User: The target is a prophage protein from Xanthomarina, possibly a single domain of it, and the binder is a nanobody.

Target sequence: MKNLICSLKGHDFKITRRVTDYVNEYQCVQCKKQMSTNENGALTPLTQKQKEINSVLNYIHRKKKRKAAQLTTNY

Starting nanobody: QVQLQESGGGLVQAGGSLRLSCTASGRIDSNYYMGWFRQAPGKEREFVATVDWGDGSTDYADSVKGRFTISRDNAKNTVYLQMNSLKPEDTAVYYCAAIGFDSRSGYRYSFYWGQGTQVTVSS

Computed backbone of the complex, before any changes:
Amino acid sequence: MKNLICSLKGHDFKITRRVTDYVNEYQCVQCKKQMSTNENGALTPLTQKQKEINSVLNYIHRKKKRKAAQLTTNY
Amino acid sequence: QVQLQESGGGLVQAGGSLRLSCTASGRIDSNYYMGWFRQAPGKEREFVATVDWGDGSTDYADSVKGRFTISRDNAKNTVYLQMNSLKPEDTAVYYCAAIGFDSRSGYRYSFYWGQGTQVTVSS
């Protein structure tokens, strides 16, 4: 059973979404448990509240990346 | 620490206008964004509009472009949302948000929500 393997061997988390350069969403390949980086850099369950925060962070991150790209495109 | 207080919600007929305000009781500097999000009953909270506190640039969700205008008053630590041509689909609790990033590293963030203000658009 998937939960049994995770209980014995721990979770095997892979990144499923890069939210910012430092905030990611993860999913265990075995039991499908989802996690996210929180504001302190630790992993926390990917709750609905955290999904909402991550969507805002990702939107702003992409906007900041577009502004930075405009400054660096003249290499 | 930042605390946010929204005001300006209410009941309005379709086609009407409302102006929301959100005042921050704390330091908001050039590394912050402030903005508005909304949540209708049974739906997820969705992005409405943001302003970059550093350079004043704005952005909007497609569903509100041309009808809503976000603005700021740095002296009052206040962001505004002017909502025109309101539709019943705009009915939601509107939340102010302040999002700060560490300017030196960019890997930490601060995220603050207001308590929300109800906007109801009747047909």

What is the site like?

Advisor: It is largely helical, with the target's hydrophobic I53, V56, L57 and I60 leading toward the basic K63, K64 and K67. Beside them lie loops and strands carrying Y22, V23, N38 and E39. The nanobody's CDR3 covers these and the hydrophobic stretch, while CDR1 and CDR2 face the lysines. Numbering is sequential along each chain, not an antibody scheme. All structures and outcomes here are computed predictions, not assay measurements.

User: What does the first trial, D55->L + S105->P, do?

Advisor: Predicted binding is essentially unchanged, so the starting design stays. Leucine gives up the salt bridge from binder D55 to target K67, and position 105 makes no lasting contact either way. That bridge appears dispensable here.

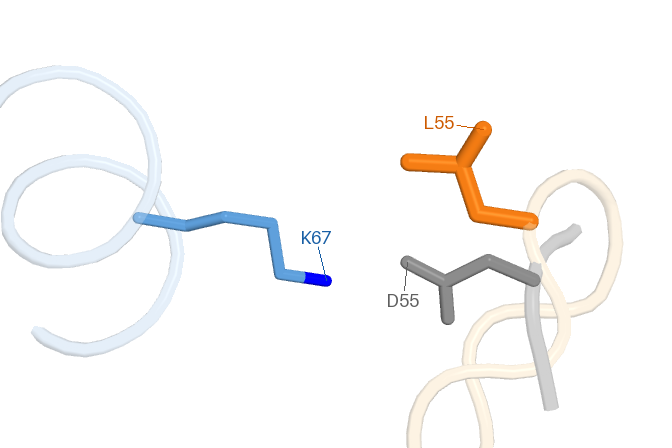
D55->L beside target K67, with the old side chain gray, the new one orange and target residues blue. Dashes in these pictures mark polar contacts in a single prediction; the text counts only contacts that most of the models share.

User: And S57->W + D102->Y?

Advisor: The calculation favors this pair, which becomes the best design so far. In CDR2, serine only grazes target K67, whereas tryptophan rests against it, plausibly because a broad ring suits lysine's long carbon chain. The new tyrosine just reaches target Y22. Neither mutation can be credited alone.

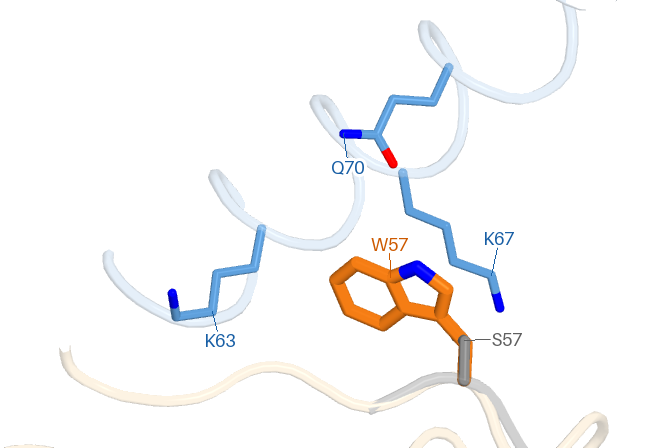
S57->W near target K63, K67 and Q70, with the old binder laid onto the new pose.

User: What about D52->F + F101->I + R108->K?

Advisor: These are predicted to impair binding. Binder position 52 loses its salt bridge to target K67, and isoleucine at 101 keeps target I60 and H61 but no longer reaches K64. Lysine at 108 preserves arginine's contacts, so the other two mutations are likelier causes.

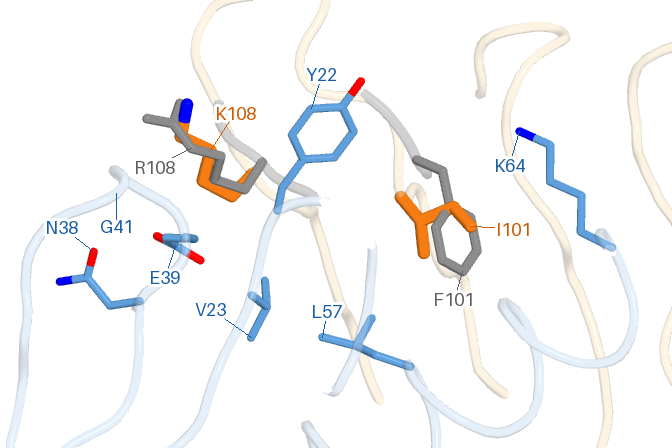
R108->K + F101->I with target Y22, E39, G41, L57 and K64.

User: How does Y33->M + R108->V + Y109->M fare?

Advisor: It is strongly disfavored by the calculation, and no reliable binding arrangement emerges. Beforehand, binder Y33 lies against target I60 and K64, R108 against target Y22, E39 and G41, and Y109 spans target V23, N38, E39, I53 and L57. Smaller side chains may leave these surfaces poorly covered.

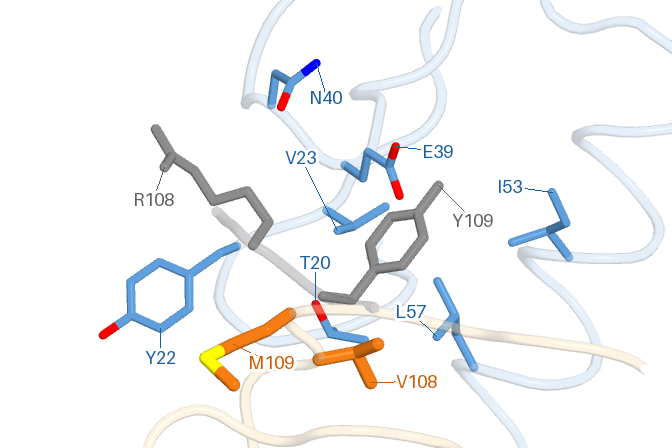
R108->V + Y109->M laid onto the earlier pose, near target Y22, V23, E39, I53 and L57.

User: What happens with Y33->E + D52->Y + Y107->S?

Advisor: This is expected to be a weaker binder. Glutamate gains a salt bridge to target K63, but binder D59 loses its own to that lysine, and the bridge from binder D52 to target K67 disappears. Serine at 107 also gives up contact with target N40. The losses seem to outweigh the gains.

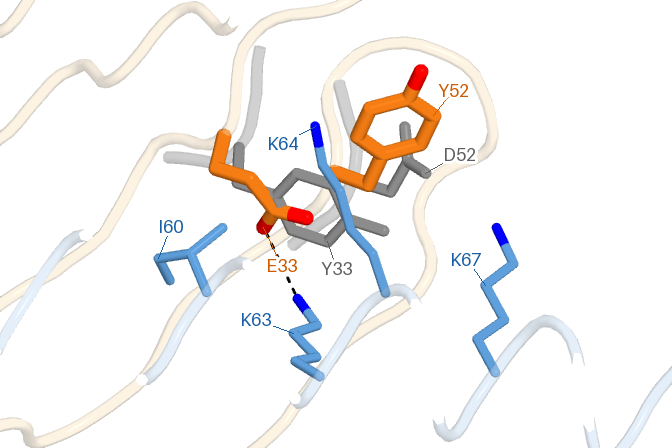
Y33->E + D52->Y with target I60, K63, K64 and K67.

User: And W57->Y + Y109->F + F111->Y?

Advisor: Binding is predicted to suffer greatly, and the nanobody cannot be placed with confidence. Phenylalanine at 109 lacks the hydroxyl for the hydrogen bond to target Q50, while tyrosine at 111 brings a hydroxyl toward the target's nonpolar I53, V56 and L57. Either could be costly, as could the smaller ring at binder position 57.

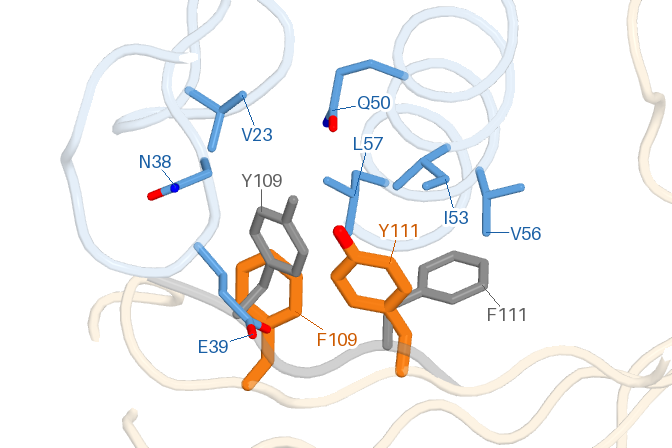
Y109->F + F111->Y with target E39, Q50, I53, V56 and L57.

User: What of Y102->S + Y109->S + F111->W?

Advisor: The calculation heavily disfavors it, leaving no trustworthy structure. Serine presumably cannot fill tyrosine's place between target V23 and I53, and tryptophan may be too bulky where binder F111 meets the helix.

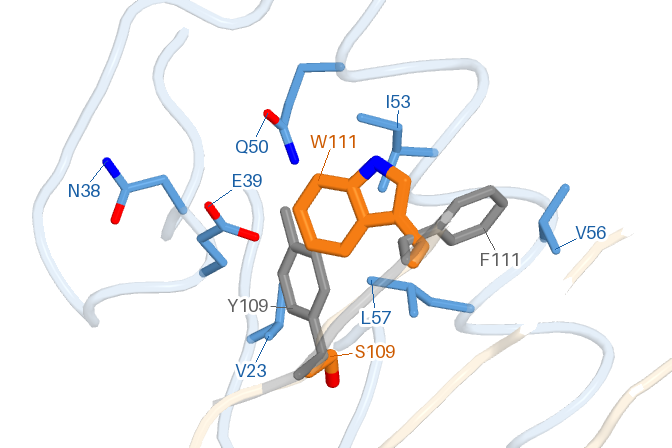
Y109->S + F111->W laid onto the earlier pose, near target V23, Q50, I53 and V56.

User: How about Y33->D + D52->F + F101->I?

Advisor: This is expected to be a stronger binder and becomes the best design so far. Aspartate at 33 keeps contact with target I60 and forms salt bridges to K63 and K64. Isoleucine at 101 settles among target T20, L57, I60 and H61, while binder F52 only brushes the lysines. Those last two mutations also appear in the disfavored third trial, which suggests that the aspartate's charge pairing makes the difference, although that trial also changes position 108.

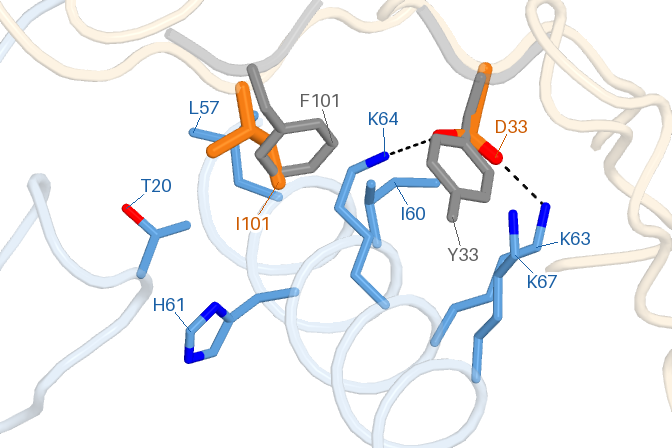
F101->I + Y33->D with target T20, L57, I60, H61, K63 and K64.

User: What does M34->I + Y107->V + R108->K do?

Advisor: It is predicted to improve binding, and all three mutations are carried forward. The contacts do not explain why. Binder position 34 stays off the target, valine touches target E39 and N40 less than tyrosine does, and lysine retains arginine's contacts, including a backbone-to-backbone hydrogen bond with target E39.

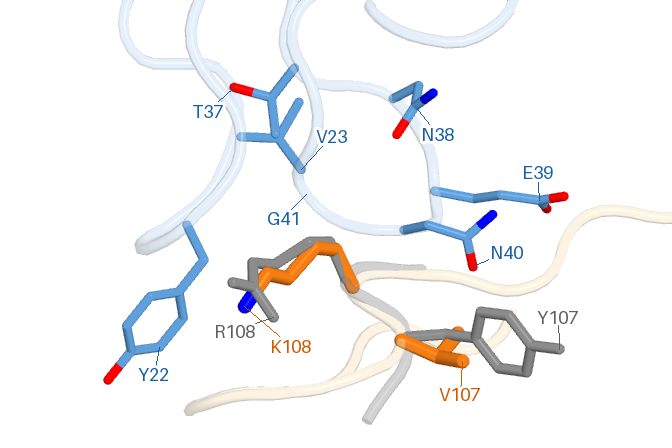
R108->K + Y107->V with target Y22, E39, N40 and G41.

User: And I101->F + Y109->F + F111->Y?

Advisor: A much weaker binder is expected, with no dependable placement. In the best design so far, Y109 hydrogen-bonds to both target Q50 and the backbone of target E39, which a phenylalanine side chain cannot do. The other mutations may also disturb packing along the helix.

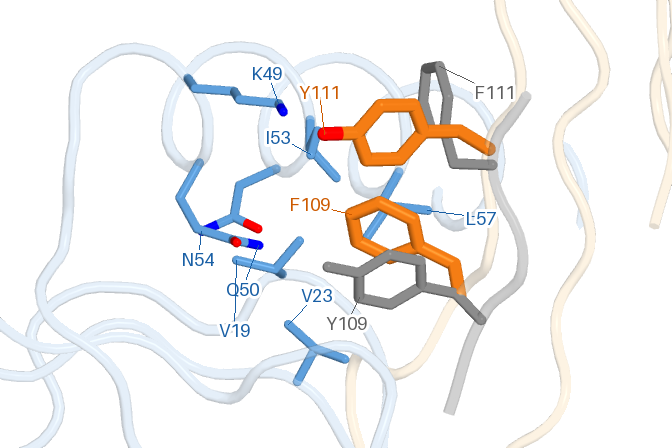
Y109->F + F111->Y laid onto the earlier pose, near target V23, Q50, I53 and L57.

User: What about D33->F + W57->Y + Y109->F?

Advisor: This is sharply disfavored by the calculation, and its new contacts are too uncertain to read. Binder F111 is untouched this time, but the charge that pairs with target K64 is gone, along with the hydroxyl at 109. The ring against target K63 and K67 also shrinks.

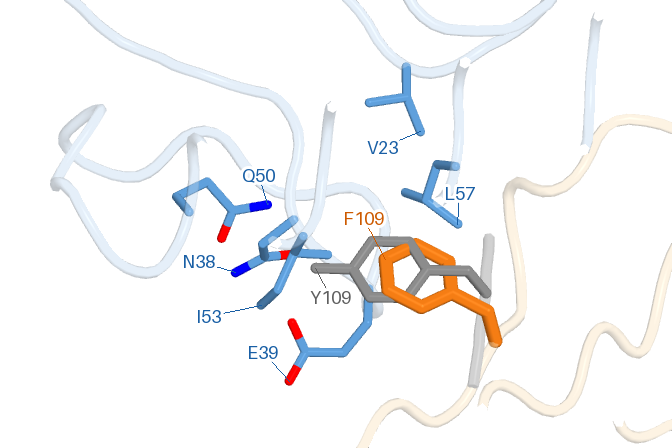
Y109->F with target V23, N38, E39, Q50, I53 and L57.

User: How does F52->W + D59->R + Y109->F compare?

Advisor: It is predicted to impair binding severely. Phenylalanine at 109 keeps tyrosine's packing partners but loses the hydrogen bonds to target E39 and Q50, suggesting that the ring alone is insufficient. Arginine may share the blame, since it drops a hydrogen bond to target Y59 and puts positive charge beside target K63. Tryptophan's new contacts with target K64 and K67 do not compensate.

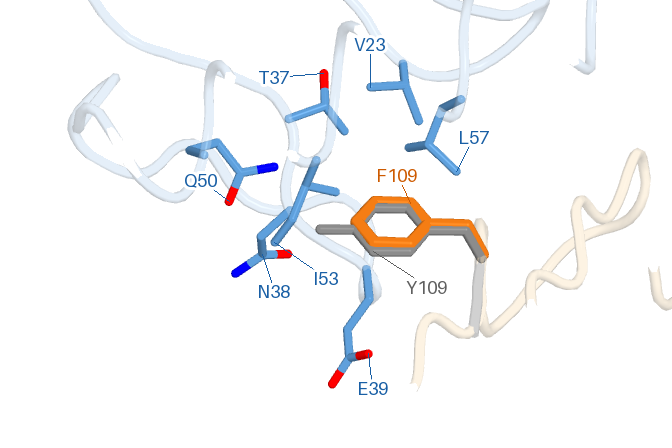
Y109->F among target V23, T37, N38, E39 and Q50.

User: And D33->E + F52->V + Y102->F?

Advisor: The calculation disfavors this set. The longer glutamate pairs with target K63 instead of K64, valine loses a marginal contact with K64, and binder position 102 still just grazes target Y22. Both trials with glutamate at 33 are disfavored, so the acid's length may matter, though both also alter position 52.

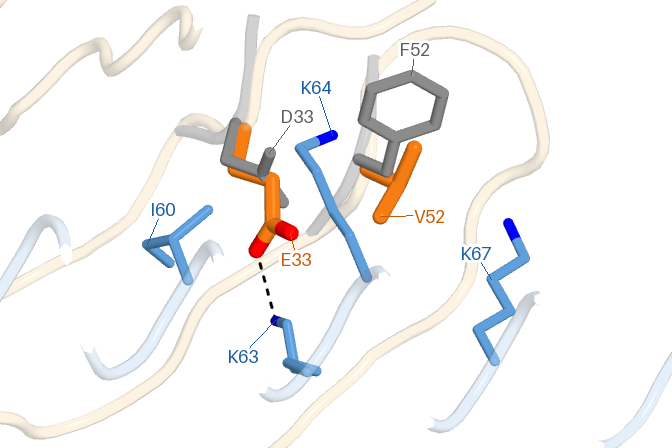
D33->E + F52->V with target I60, K63, K64 and K67.

User: What happens with D33->T + K108->R + Y109->K?

Advisor: Expected binding is far weaker, and no credible complex results. Threonine cannot keep the salt bridge to target K64, and lysine at 109 would bring a charge beside the target's hydrophobic I53 and L57. Arginine at 108 occurs in earlier favored designs, making it a less likely cause.

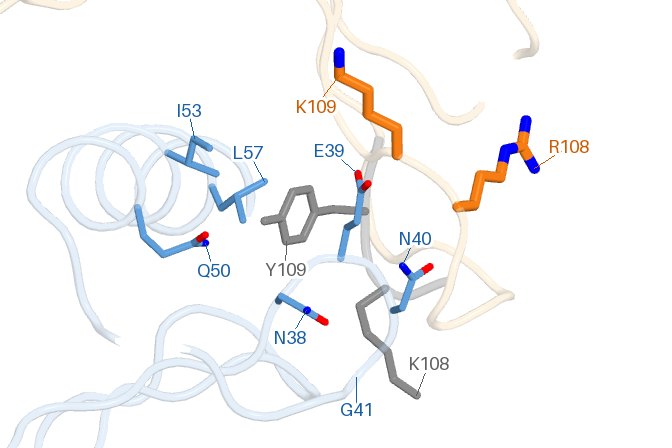
Y109->K + K108->R laid onto the earlier pose, near target E39, G41, Q50, I53 and L57.

User: What of S103->Y + K108->H + F111->N?

Advisor: It is strongly disfavored by the calculation. Asparagine at 111 loses target V56 and scarcely reaches I53, while histidine keeps the backbone hydrogen bond but no longer packs against target E39 and G41. Tyrosine at 103 trades target Y22 for D21 and H61, hydrogen-bonding to the latter. The lost packing probably dominates, even with binder Y109 intact.

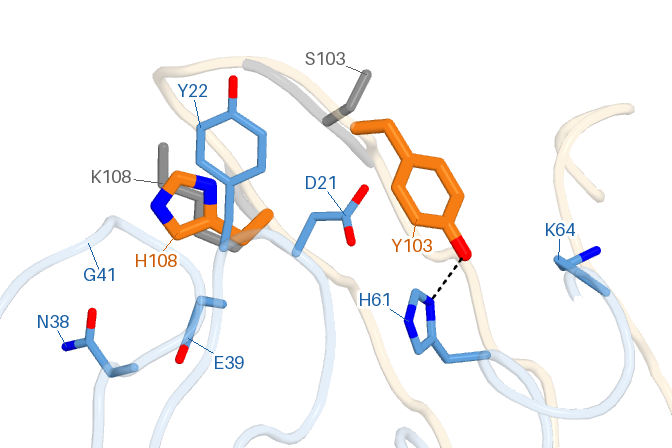
K108->H + S103->Y with target D21, Y22, E39, G41 and H61.

User: And D33->L + Y109->T?

Advisor: This pair is predicted to impair binding greatly, leaving the nanobody's position uncertain. Leucine has no charge to offer target K64. Threonine has a hydroxyl, but is probably too short to reproduce tyrosine's hydrogen bonds or packing.

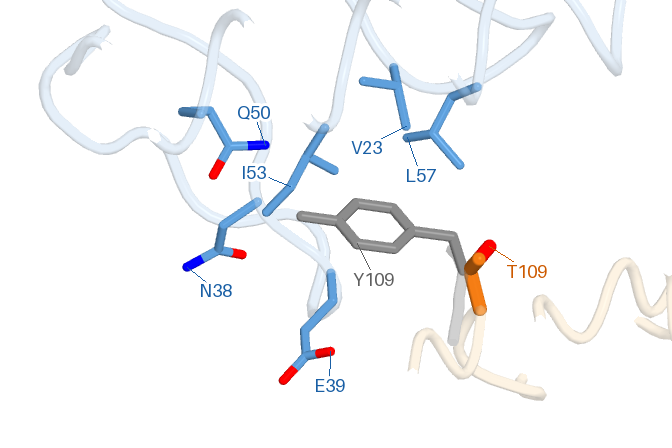
Y109->T laid onto the earlier pose, near target V23, E39, Q50 and I53.

User: How about F52->S + R104->K + Y109->W?

Advisor: It is expected to be a far weaker binder. Tryptophan keeps much of the packing at 109 but loses target V23 and the hydrogen bonds to E39 and Q50. Serine gains a hydrogen bond to target K63, and binder position 104 still only skims target Y22, so the tyrosine's removal is the likeliest cause.

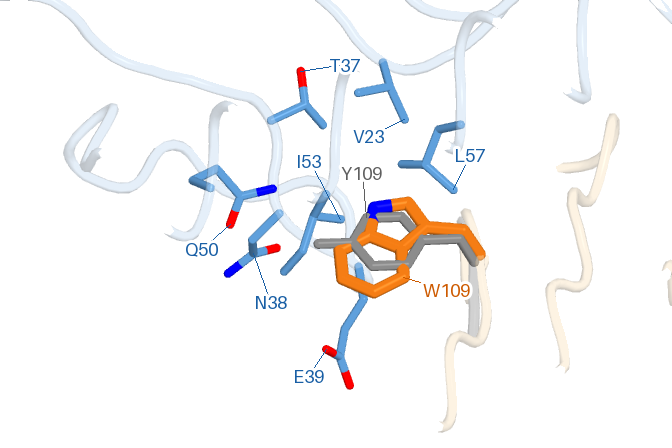
Y109->W with target V23, N38, E39, Q50, I53 and L57.

User: Which design is best overall?

Advisor: The ninth trial's design, which carries Y33->D + M34->I + D52->F + S57->W + F101->I + D102->Y + Y107->V + R108->K. The calculation favors it greatly over the start, with moderate confidence in the interface.

Final sequence: QVQLQESGGGLVQAGGSLRLSCTASGRIDSNYDIGWFRQAPGKEREFVATVFWGDGWTDYADSVKGRFTISRDNAKNTVYLQMNSLKPEDTAVYYCAAIGIYSRSGVKYSFYWGQGTQVTVSS

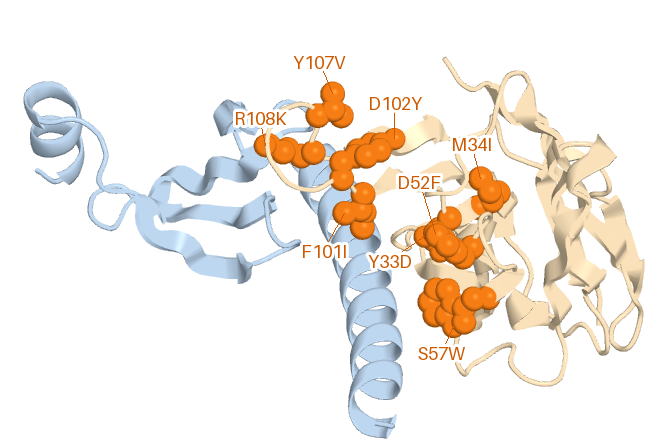
The whole final complex, with the target pale blue, the binder pale orange and side chains that differ from the start as orange spheres.

User: What does this target want from a binder?

Advisor: The predictions most consistently favor tyrosine at binder position 109, with its ring between the target's strands and helix and its hydroxyl bonded to Q50 and the E39 backbone. Every trial replacing it is strongly disfavored, although none changes it alone.

They also favor nonpolar cover for the helix: binder F111 on target I53 and V56, binder F37 and I99 on target V56, and binder I101 against target L57 and I60. Lysine or arginine at 108 suits the target loops around Y22, E39 and G41. At the basic end, the favored design pairs its D33 with target K64 and lays its W57 against target K63 and K67, while its D59 hydrogen-bonds to target Y59.

The predictions argue against replacing binder Y109, even with another aromatic. More tentatively, since the mutations come in groups, they discourage changing F111, giving up aspartate at 33 or adding positive charge beside the target's lysines.